The binder covers a surface of a thioredoxin domain-containing protein from a Phycisphaerae bacterium. This surface is mostly loops, with some helical residues, and it mixes nonpolar and aromatic side chains with charged groups and exposed backbone.

Target sequence: MRILILLSLIMMSAGCASPQHTPAAKSESMRVLQGQPGEVVLLVFGSPDCPISNALSPEYQRLHEQLRERGGRFYLVHARPDVTMEKAKAHARDYRLNMPIVLDPDHALVKSMGATVTPEAVVLVLDGDGSYRKVYQGQVNNLYASLGNRRDHATEFWARDAIDASFDGGEVEVAYRKPLGCYIEQQR

The starting design is a minibinder of 64 residues with three helices: QEEDFDSEDFEEYEERIFRELRRDWEEAERNGGKSKFFRNAEDYERFKKYIRRMLRRYRERRRR

The predicted pose of the binder on its target:
Amino acid sequence: MRILILLSLIMMSAGCASPQHTPAAKSESMRVLQGQPGEVVLLVFGSPDCPISNALSPEYQRLHEQLRERGGRFYLVHARPDVTMEKAKAHARDYRLNMPIVLDPDHALVKSMGATVTPEAVVLVLDGDGSYRKVYQGQVNNLYASLGNRRDHATEFWARDAIDASFDGGEVEVAYRKPLGCYIEQQR
Amino acid sequence: QEEDFDSEDFEEYEERIFRELRRDWEEAERNGGKSKFFRNAEDYERFKKYIRRMLRRYRERRRR
Repeated sequence: MRILILLSLIMMSAGCASPQHTPAAKSESMRVLQGQPGEVVLLVFGSPDCPISNALSPEYQRLHEQLRERGGRFYLVHARPDVTMEKAKAHARDYRLNMPIVLDPDHALVKSMGATVTPEAVVLVLDGDGSYRKVYQGQVNNLYASLGNRRDHATEFWARDAIDASFDGGEVEVAYRKPLGCYIEQQR
Repeated sequence: QEEDFDSEDFEEYEERIFRELRRDWEEAERNGGKSKFFRNAEDYERFKKYIRRMLRRYRERRRR
């Protein structure tokens, strides 16, 4: 009884109860969509080798602090399959970024959001059941007027304004600005 | 207008990025100024390797 029952319970507990070996890694990036109704989430698709994505790092950090203060969330999303968490963390240290990092090697989040370049921002308001309303998608701010034309400083702050509107109960009338950056290799 | 933006071929887009960012880097080096895109030569070399690899993979997929 006692030893046999304990061995059975241990074997059942230790071996088969946890689905830790399911390929949940493909769906892990989608967990950013779980949360409370009304929660504001910023996704930025980035790349450690994209200079345009990297040049926006100070703005990423400002947006992260704004979101943290107001109860929202910011994720820096790396969709390249060769970007490990170790590489992503080393890059974040190098660029003084401390927002959470999400790996999307199977492009579940890329495809769900329709992201095309890095940097590309997506501002979401969650419904609390895994669904959401996309408030904004596109260029983070207007620091780059074109690929060959960087301003001295940004003067339009599309991602920030969408975040502000989402917290303040407003709505951004223009929901899209074509992003400028490095192409995300898409799977067809 | 937005439909036309998405019609640019991946290769044409990536080659344009490479050309523009190379021009910026070379002008910064020549004039002793700051690049609009790159902190230093190491970041520029890393970008060059990255974009050349991306173009190579795209071209190989198209030939198949």

All structures and binding outcomes here come from computation, and none is measured. Every substitution is in the binder, and each mutant is compared with the parent, meaning the best design up to that point.

Does Lys36→Gly make this design a better binder?

Prediction: No, a far worse one. In the parent, Lys36 sits in the loop between helices 2 and 3, where it lies against the target's Arg150 and hydrogen-bonds through its backbone to the target's Tyr144 and Arg150. The mutant cannot be placed reliably on the target. Glycine keeps the backbone groups but has no side chain and much more freedom to twist, so it may both remove packing and loosen the loop that presents those groups.

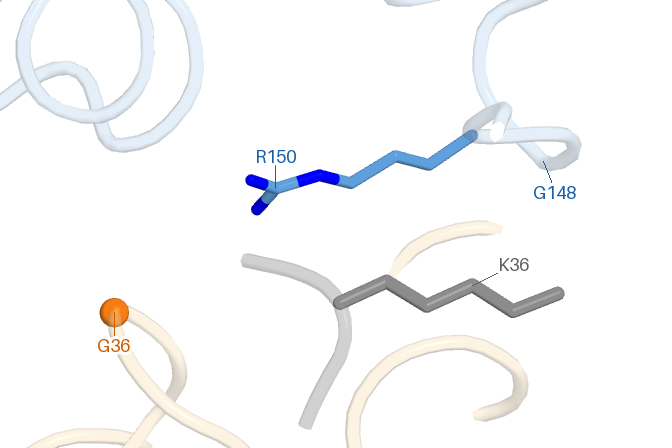
Lys36→Gly is laid onto the parent's pose near the target's Gly148 and Arg150, with the old side chain gray, the new one orange and target residues blue. The close-ups each come from a single predicted structure, whose polar contacts are dashed; the text counts only contacts that most of the models share.

Do Asp6→Ser and Arg39→Leu confer improved recognition of the target?

Prediction: No, recognition worsens greatly. The parent's Asp6, in helix 1, forms a salt bridge with the target's Lys178. Its loop residue Arg39 forms another with the target's Asp94, and both hydrogen-bonds to and rests against the neighboring Tyr95. The model finds no dependable pose for the mutant. Serine and leucine are uncharged, and leucine's side chain cannot hydrogen-bond, so lost polar pairing is a plausible cause, though either substitution could be responsible.

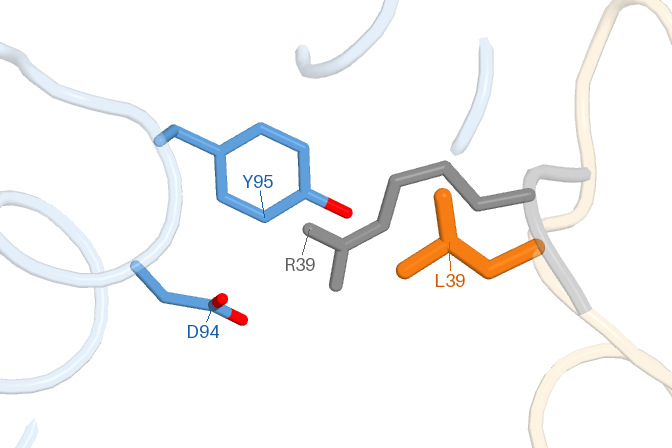
Arg39→Leu is laid onto the parent's pose beside the target's Asp94 and Tyr95.

After Asn40→Asp and Met54→Gln, how well does this binder bind?

Prediction: Probably about as well as before. Loop position 40 makes no lasting contact with the target as either residue. In helix 3, Met54 lies against the target's Glu185, whereas Gln54 hydrogen-bonds to it. An amide is a natural partner for a carboxylate, but a bond that competes with water may gain little over the packing it replaces. The parent stays.

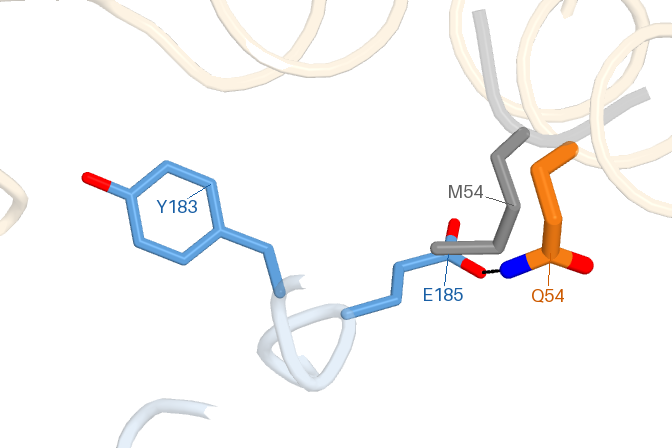
Met54→Gln is shown with the target's Tyr183 and Glu185.

Do Glu2→Asn and Ile17→Leu make this design a better binder?

Prediction: Yes, they do. Glu2, near the start of the chain, has no stable target contact, and Asn2 only grazes the target's Gly114 and Thr116. In helix 2, Ile17 packs against the target's Leu147, and Leu17 keeps that contact while also reaching Cys182. Leucine branches farther from the backbone than isoleucine, which may fit this nonpolar patch better, and it generally suits a helix. This mutant alone cannot separate the two effects. It becomes the parent, carrying both substitutions forward.

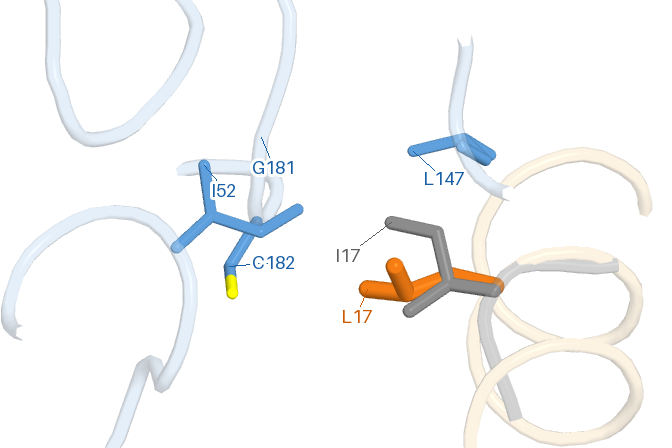
Ile17→Leu is shown among the target's Ile52, Leu147, Gly181 and Cys182.

Do Tyr50→Ala and Met54→Gln confer improved recognition of the target?

Prediction: No; recognition is essentially unaffected. Tyr50 in helix 3 lies against the target's Asp49 and Arg80, while the small Ala50 reaches only Asp49. Gln54 keeps methionine's contact with the target's Glu185 and adds a hydrogen bond to the backbone of Tyr183. Elsewhere, the binder's Phe37 gains contact with the target's Leu147. Either the ring at position 50 contributes little here or these gains offset its loss. Neither substitution is kept.

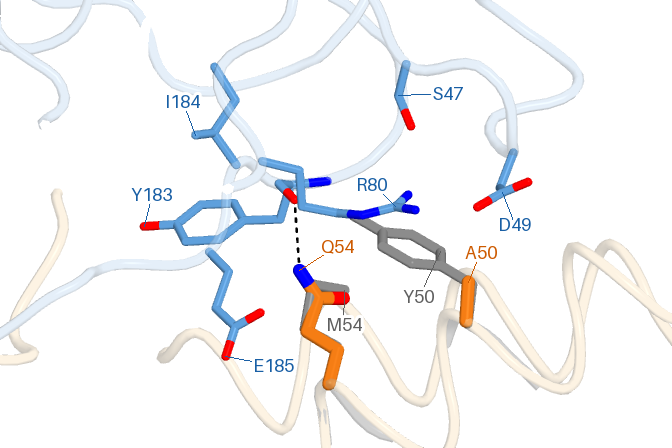
Tyr50→Ala and Met54→Gln are shown with the target's Asp49, Arg80, Tyr183 and Glu185.

After Asn2→Glu and Met54→Gln, how well does this binder bind?

Prediction: Probably about as well as the parent. Restoring Glu2 removes the faint contact with the target's Gly114 and Thr116, and Gln54 rests on the target's Glu185 much as methionine does. This suggests that Asn2 matters little, unless the glutamine masks its loss. The parent is retained.

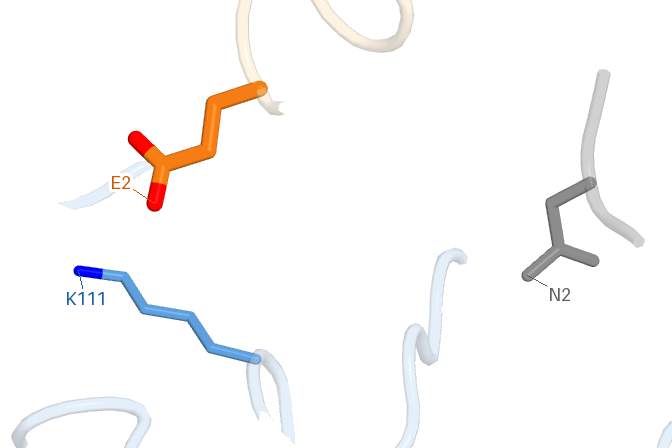
Asn2→Glu is shown near the target's Lys111, with the parent laid onto the mutant's pose.

Does Met54→Gln by itself make this design a better binder?

Prediction: No, it is about the same, and Met54 stays. Gln54 again preserves the packing on the target's Glu185 and adds a hydrogen bond to the backbone of Tyr183, to no evident benefit. Since glutamine is neutral alone, it is unlikely to be masking a cost of Asn2→Glu or Tyr50→Ala. By inference, Leu17 accounts for the earlier improvement.

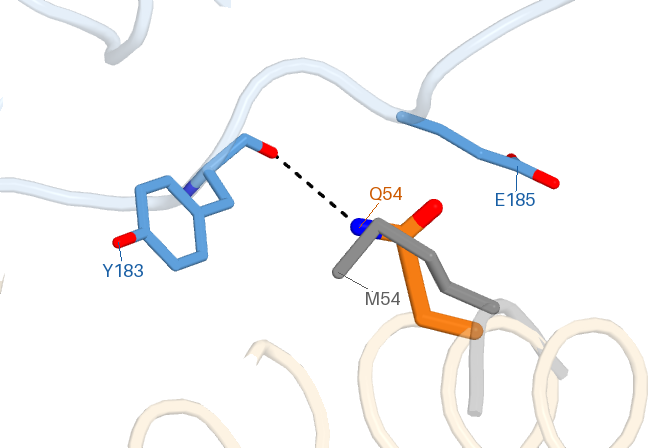
Met54→Gln is shown beside the target's Tyr183 and Glu185.

Does Gln1→Leu confer improved recognition of the target?

Prediction: No; recognition is much the same. Gln1 just brushes the target's Tyr176, and Leu1 has no persistent contact. A nonpolar side chain helps when it can be buried, and the tip of the chain apparently offers no such place. The substitution is dropped.

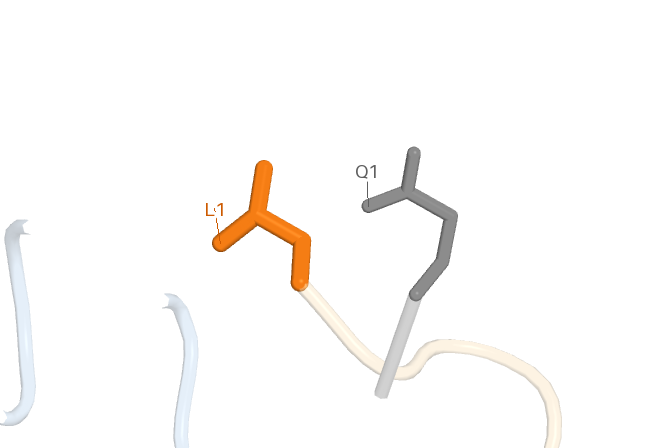
Gln1→Leu is shown with the parent laid onto the mutant's pose and no target residue near enough to draw.

After Asp9→Thr and Met54→Gln, how well does this binder bind?

Prediction: Probably about as well as before. Position 9, in the loop preceding helix 2, has no regular target partner with or without its charge. Where Met54 packs on the target's Glu185, Gln54 here only skims Glu185 and Tyr183, and the binder's Glu14 stops packing against Tyr183. These small losses appear to be tolerated, and the parent is unchanged.

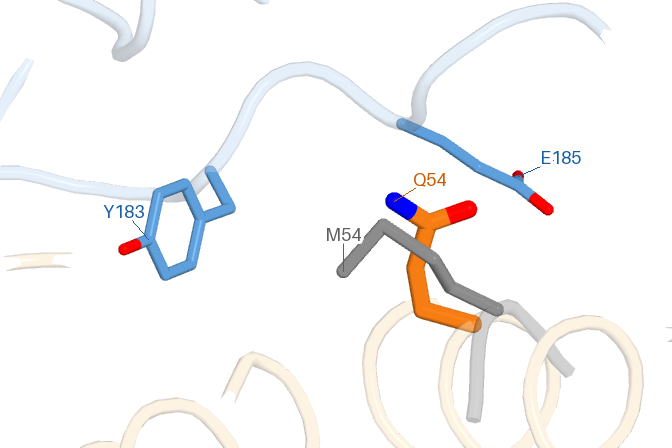
Met54→Gln is drawn with the target's Tyr183 and Glu185.

Does Phe37→Tyr make this design a better binder?

Prediction: Yes, it does. Phe37, in the loop after helix 2, packs against the target's Pro51, Ile52 and Tyr144. Tyrosine preserves all of this and adds a hydrogen bond to the backbone of the target's Gly148. The binder's Lys36 also gains a bond to that backbone, while its Tyr13 stops packing on the target's Gly181. The likely advantage is that a ring already held by nonpolar neighbors can present a hydroxyl to a backbone group without giving up its fit. This mutant becomes the parent.

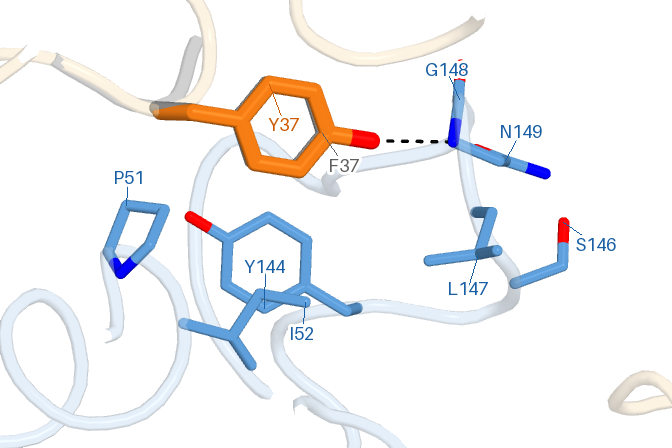
Phe37→Tyr is shown with the target's Pro51, Ile52, Tyr144 and Gly148.

Does Met54→Gln confer improved recognition now that Tyr37 is present?

Prediction: No; recognition is again about the same. Both side chains lie against the target's Glu185. Glutamine's contacts vary from mutant to mutant while the outcome does not, which suggests that this site is indifferent between these two flexible residues of similar length. Methionine remains.

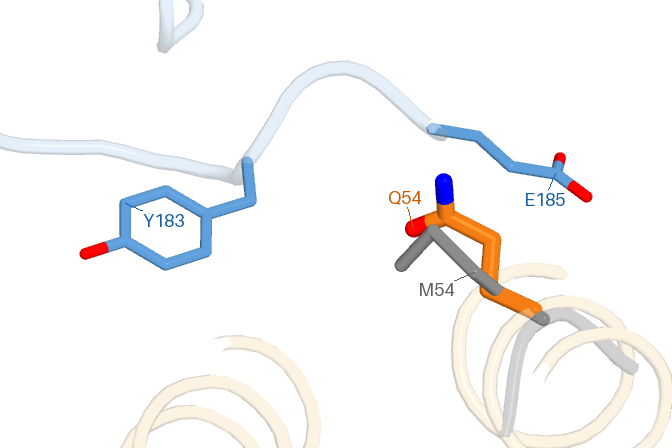
Met54→Gln is shown next to the target's Tyr183 and Glu185.

After Glu20→Asp and Phe47→Tyr, how well does this binder bind?

Prediction: Probably less well than before. The parent's Glu20, in helix 2, rests against the target's Leu147, a contact that the shorter Asp20 loses. Position 47 in helix 3 packs on the target's Pro51 with either ring, but the new hydroxyl finds no hydrogen bond to the target, unlike that of Tyr37. Lost reach, an unpaired hydroxyl or both could explain the decline. Neither substitution is kept.

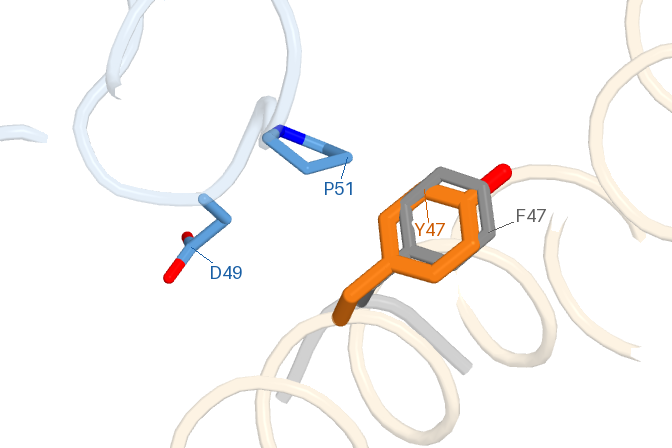
Phe47→Tyr is shown with the target's Asp49 and Pro51.

Do Leu17→Tyr and Arg46→Phe make this design a better binder?

Prediction: No, a far worse one. In the parent, Leu17 fits against the target's Leu147 and Cys182, and Arg46 in helix 3 forms a salt bridge with the target's Asp49. No trustworthy complex emerges for the mutant. Tyrosine may be too bulky for the space leucine occupies, and phenylalanine cannot pair with a carboxylate. Their separate costs are unknown, and the parent stays.

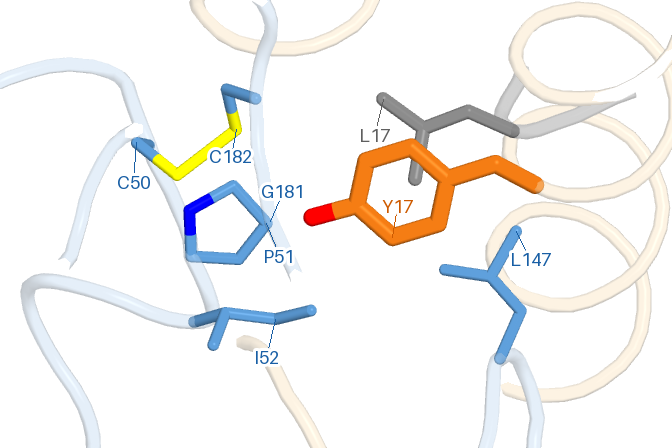
Leu17→Tyr is shown among the target's Pro51, Ile52, Leu147 and Cys182.

Do Glu3→Asn and Tyr13→Arg confer improved recognition of the target?

Prediction: No, recognition worsens. Position 3 in helix 1 has no steady partner on the target before or after. Tyr13 in helix 2 packs against the target's Leu147 and Tyr183 and hydrogen-bonds to the backbone of Gly181, but Arg13 keeps only the Tyr183 contact. The binder's Phe10 gains contact with the target's Glu185, while its Phe5 leaves the target's Thr116. A long, charged side chain may suit this site less than a ring, though its effect is not isolated. Both substitutions are discarded.

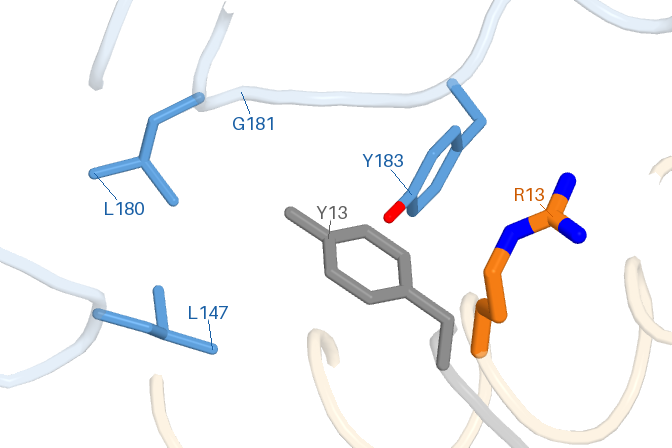
Tyr13→Arg is shown with the target's Leu147, Leu180, Gly181 and Tyr183.

After Glu3→Lys and Tyr13→His, how well does this binder bind?

Prediction: Probably better than before. Lys3, like Glu3, makes no lasting target contact. His13 packs on the target's Tyr183 but gives up tyrosine's contacts with Leu147 and Gly181, and the binder's Phe10 again reaches the target's Glu185. These changes closely resemble those with Arg13, so contacts alone do not explain the opposite outcome. A compact ring may sit more comfortably against Tyr183, or the charge reversal at position 3 may help indirectly. Both substitutions pass into the new parent.

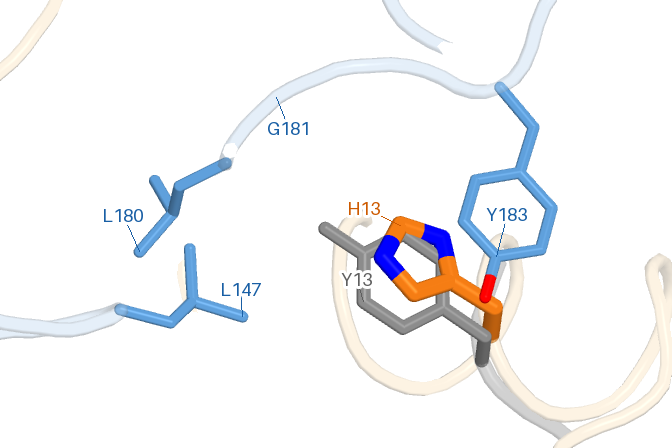
Tyr13→His is shown with the target's Leu147, Leu180, Gly181 and Tyr183.

Does Glu14→Val make this design a better binder?

Prediction: No, a worse one. Glu14 in helix 2 lies against the target's Tyr183 and hydrogen-bonds to its backbone, whereas Val14 loses touch with the target. Valine is short, has no polar group and is less favorable in a helix. Because an earlier mutant tolerates losing Glu14's packing, the hydrogen bond may be the more valuable interaction. Glu14 is retained.

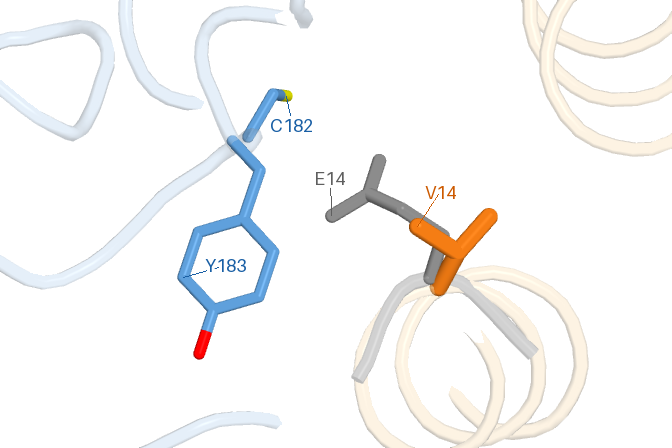
Glu14→Val is shown beside the target's Cys182 and Tyr183.

Do His13→Tyr and Tyr50→Ala confer improved recognition of the target?

Prediction: No, recognition worsens. Tyr13 packs on the target's Tyr183, as histidine does, and recovers the hydrogen bond to the backbone of Gly181. Ala50 keeps contact with the target's Asp49 but loses Arg80, and the binder's Arg61 gains a bond to the backbone of the target's Gln186. Added hydrogen bonds thus do not guarantee a better design. Since Ala50 is tolerated in an earlier parent, the decline points toward a preference for His13, although this pair does not prove it. The parent stays.

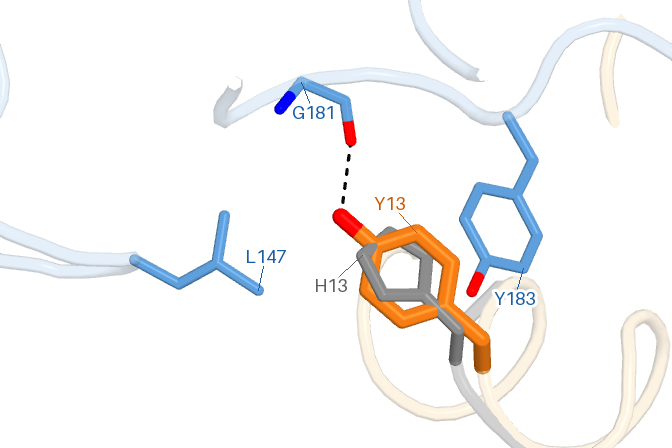
His13→Tyr is shown with the target's Leu147, Gly181 and Tyr183.

The best design overall carries Glu2→Asn, Glu3→Lys, Tyr13→His, Ile17→Leu and Phe37→Tyr. It is predicted to bind far better than the starting design, and its interface is modelled with confidence.

Final sequence: QNKDFDSEDFEEHEERLFRELRRDWEEAERNGGKSKYFRNAEDYERFKKYIRRMLRRYRERRRR

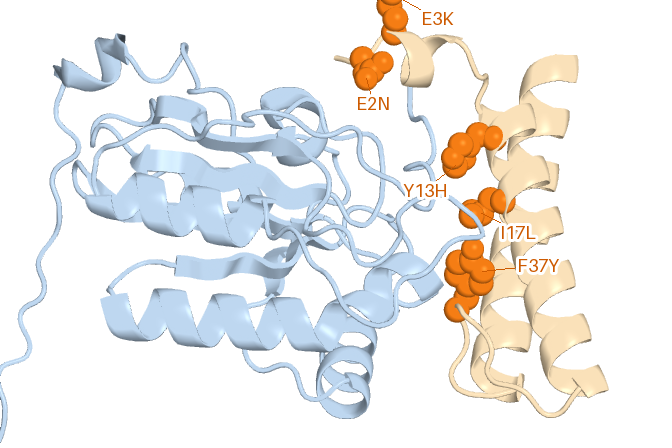
The whole final complex shows the target in pale blue, the binder in pale orange and the side chains that differ from the start as orange spheres.

Against this target, the predictions favor a binder that covers the nonpolar patch around Pro51, Ile52, Leu147 and Cys182 and pairs with the backbone groups nearby. The clearest preference is for tyrosine at binder position 37, with its ring packed and its hydroxyl reaching the target's Gly148. Leucine appears to suit position 17, and the binder's Leu21, Phe38 and Phe47 surround the target's Pro51. The target's Tyr183 is another focus, met by the binder's Phe5, Phe10, His13 and Glu14. There the predictions favor a long hydrogen-bonding side chain at 14 and, less certainly, a compact ring at 13.

The favored design also keeps Lys36 against the target's Arg150, Arg39 paired with its Asp94 and Tyr95, and Arg57 and Arg61 paired with its Glu185, although those last arginines are untested. Binder positions 1, 2, 9, 40 and 54 appear tolerant of the substitutions tried. The predictions argue against glycine at 36 and valine at 14. On the weaker evidence of paired substitutions, they also discourage removing the charges at 6, 39 and 46, placing arginine at 13 or a bulky ring at 17, shortening Glu20, and adding a hydroxyl at 47 that has no partner on the target.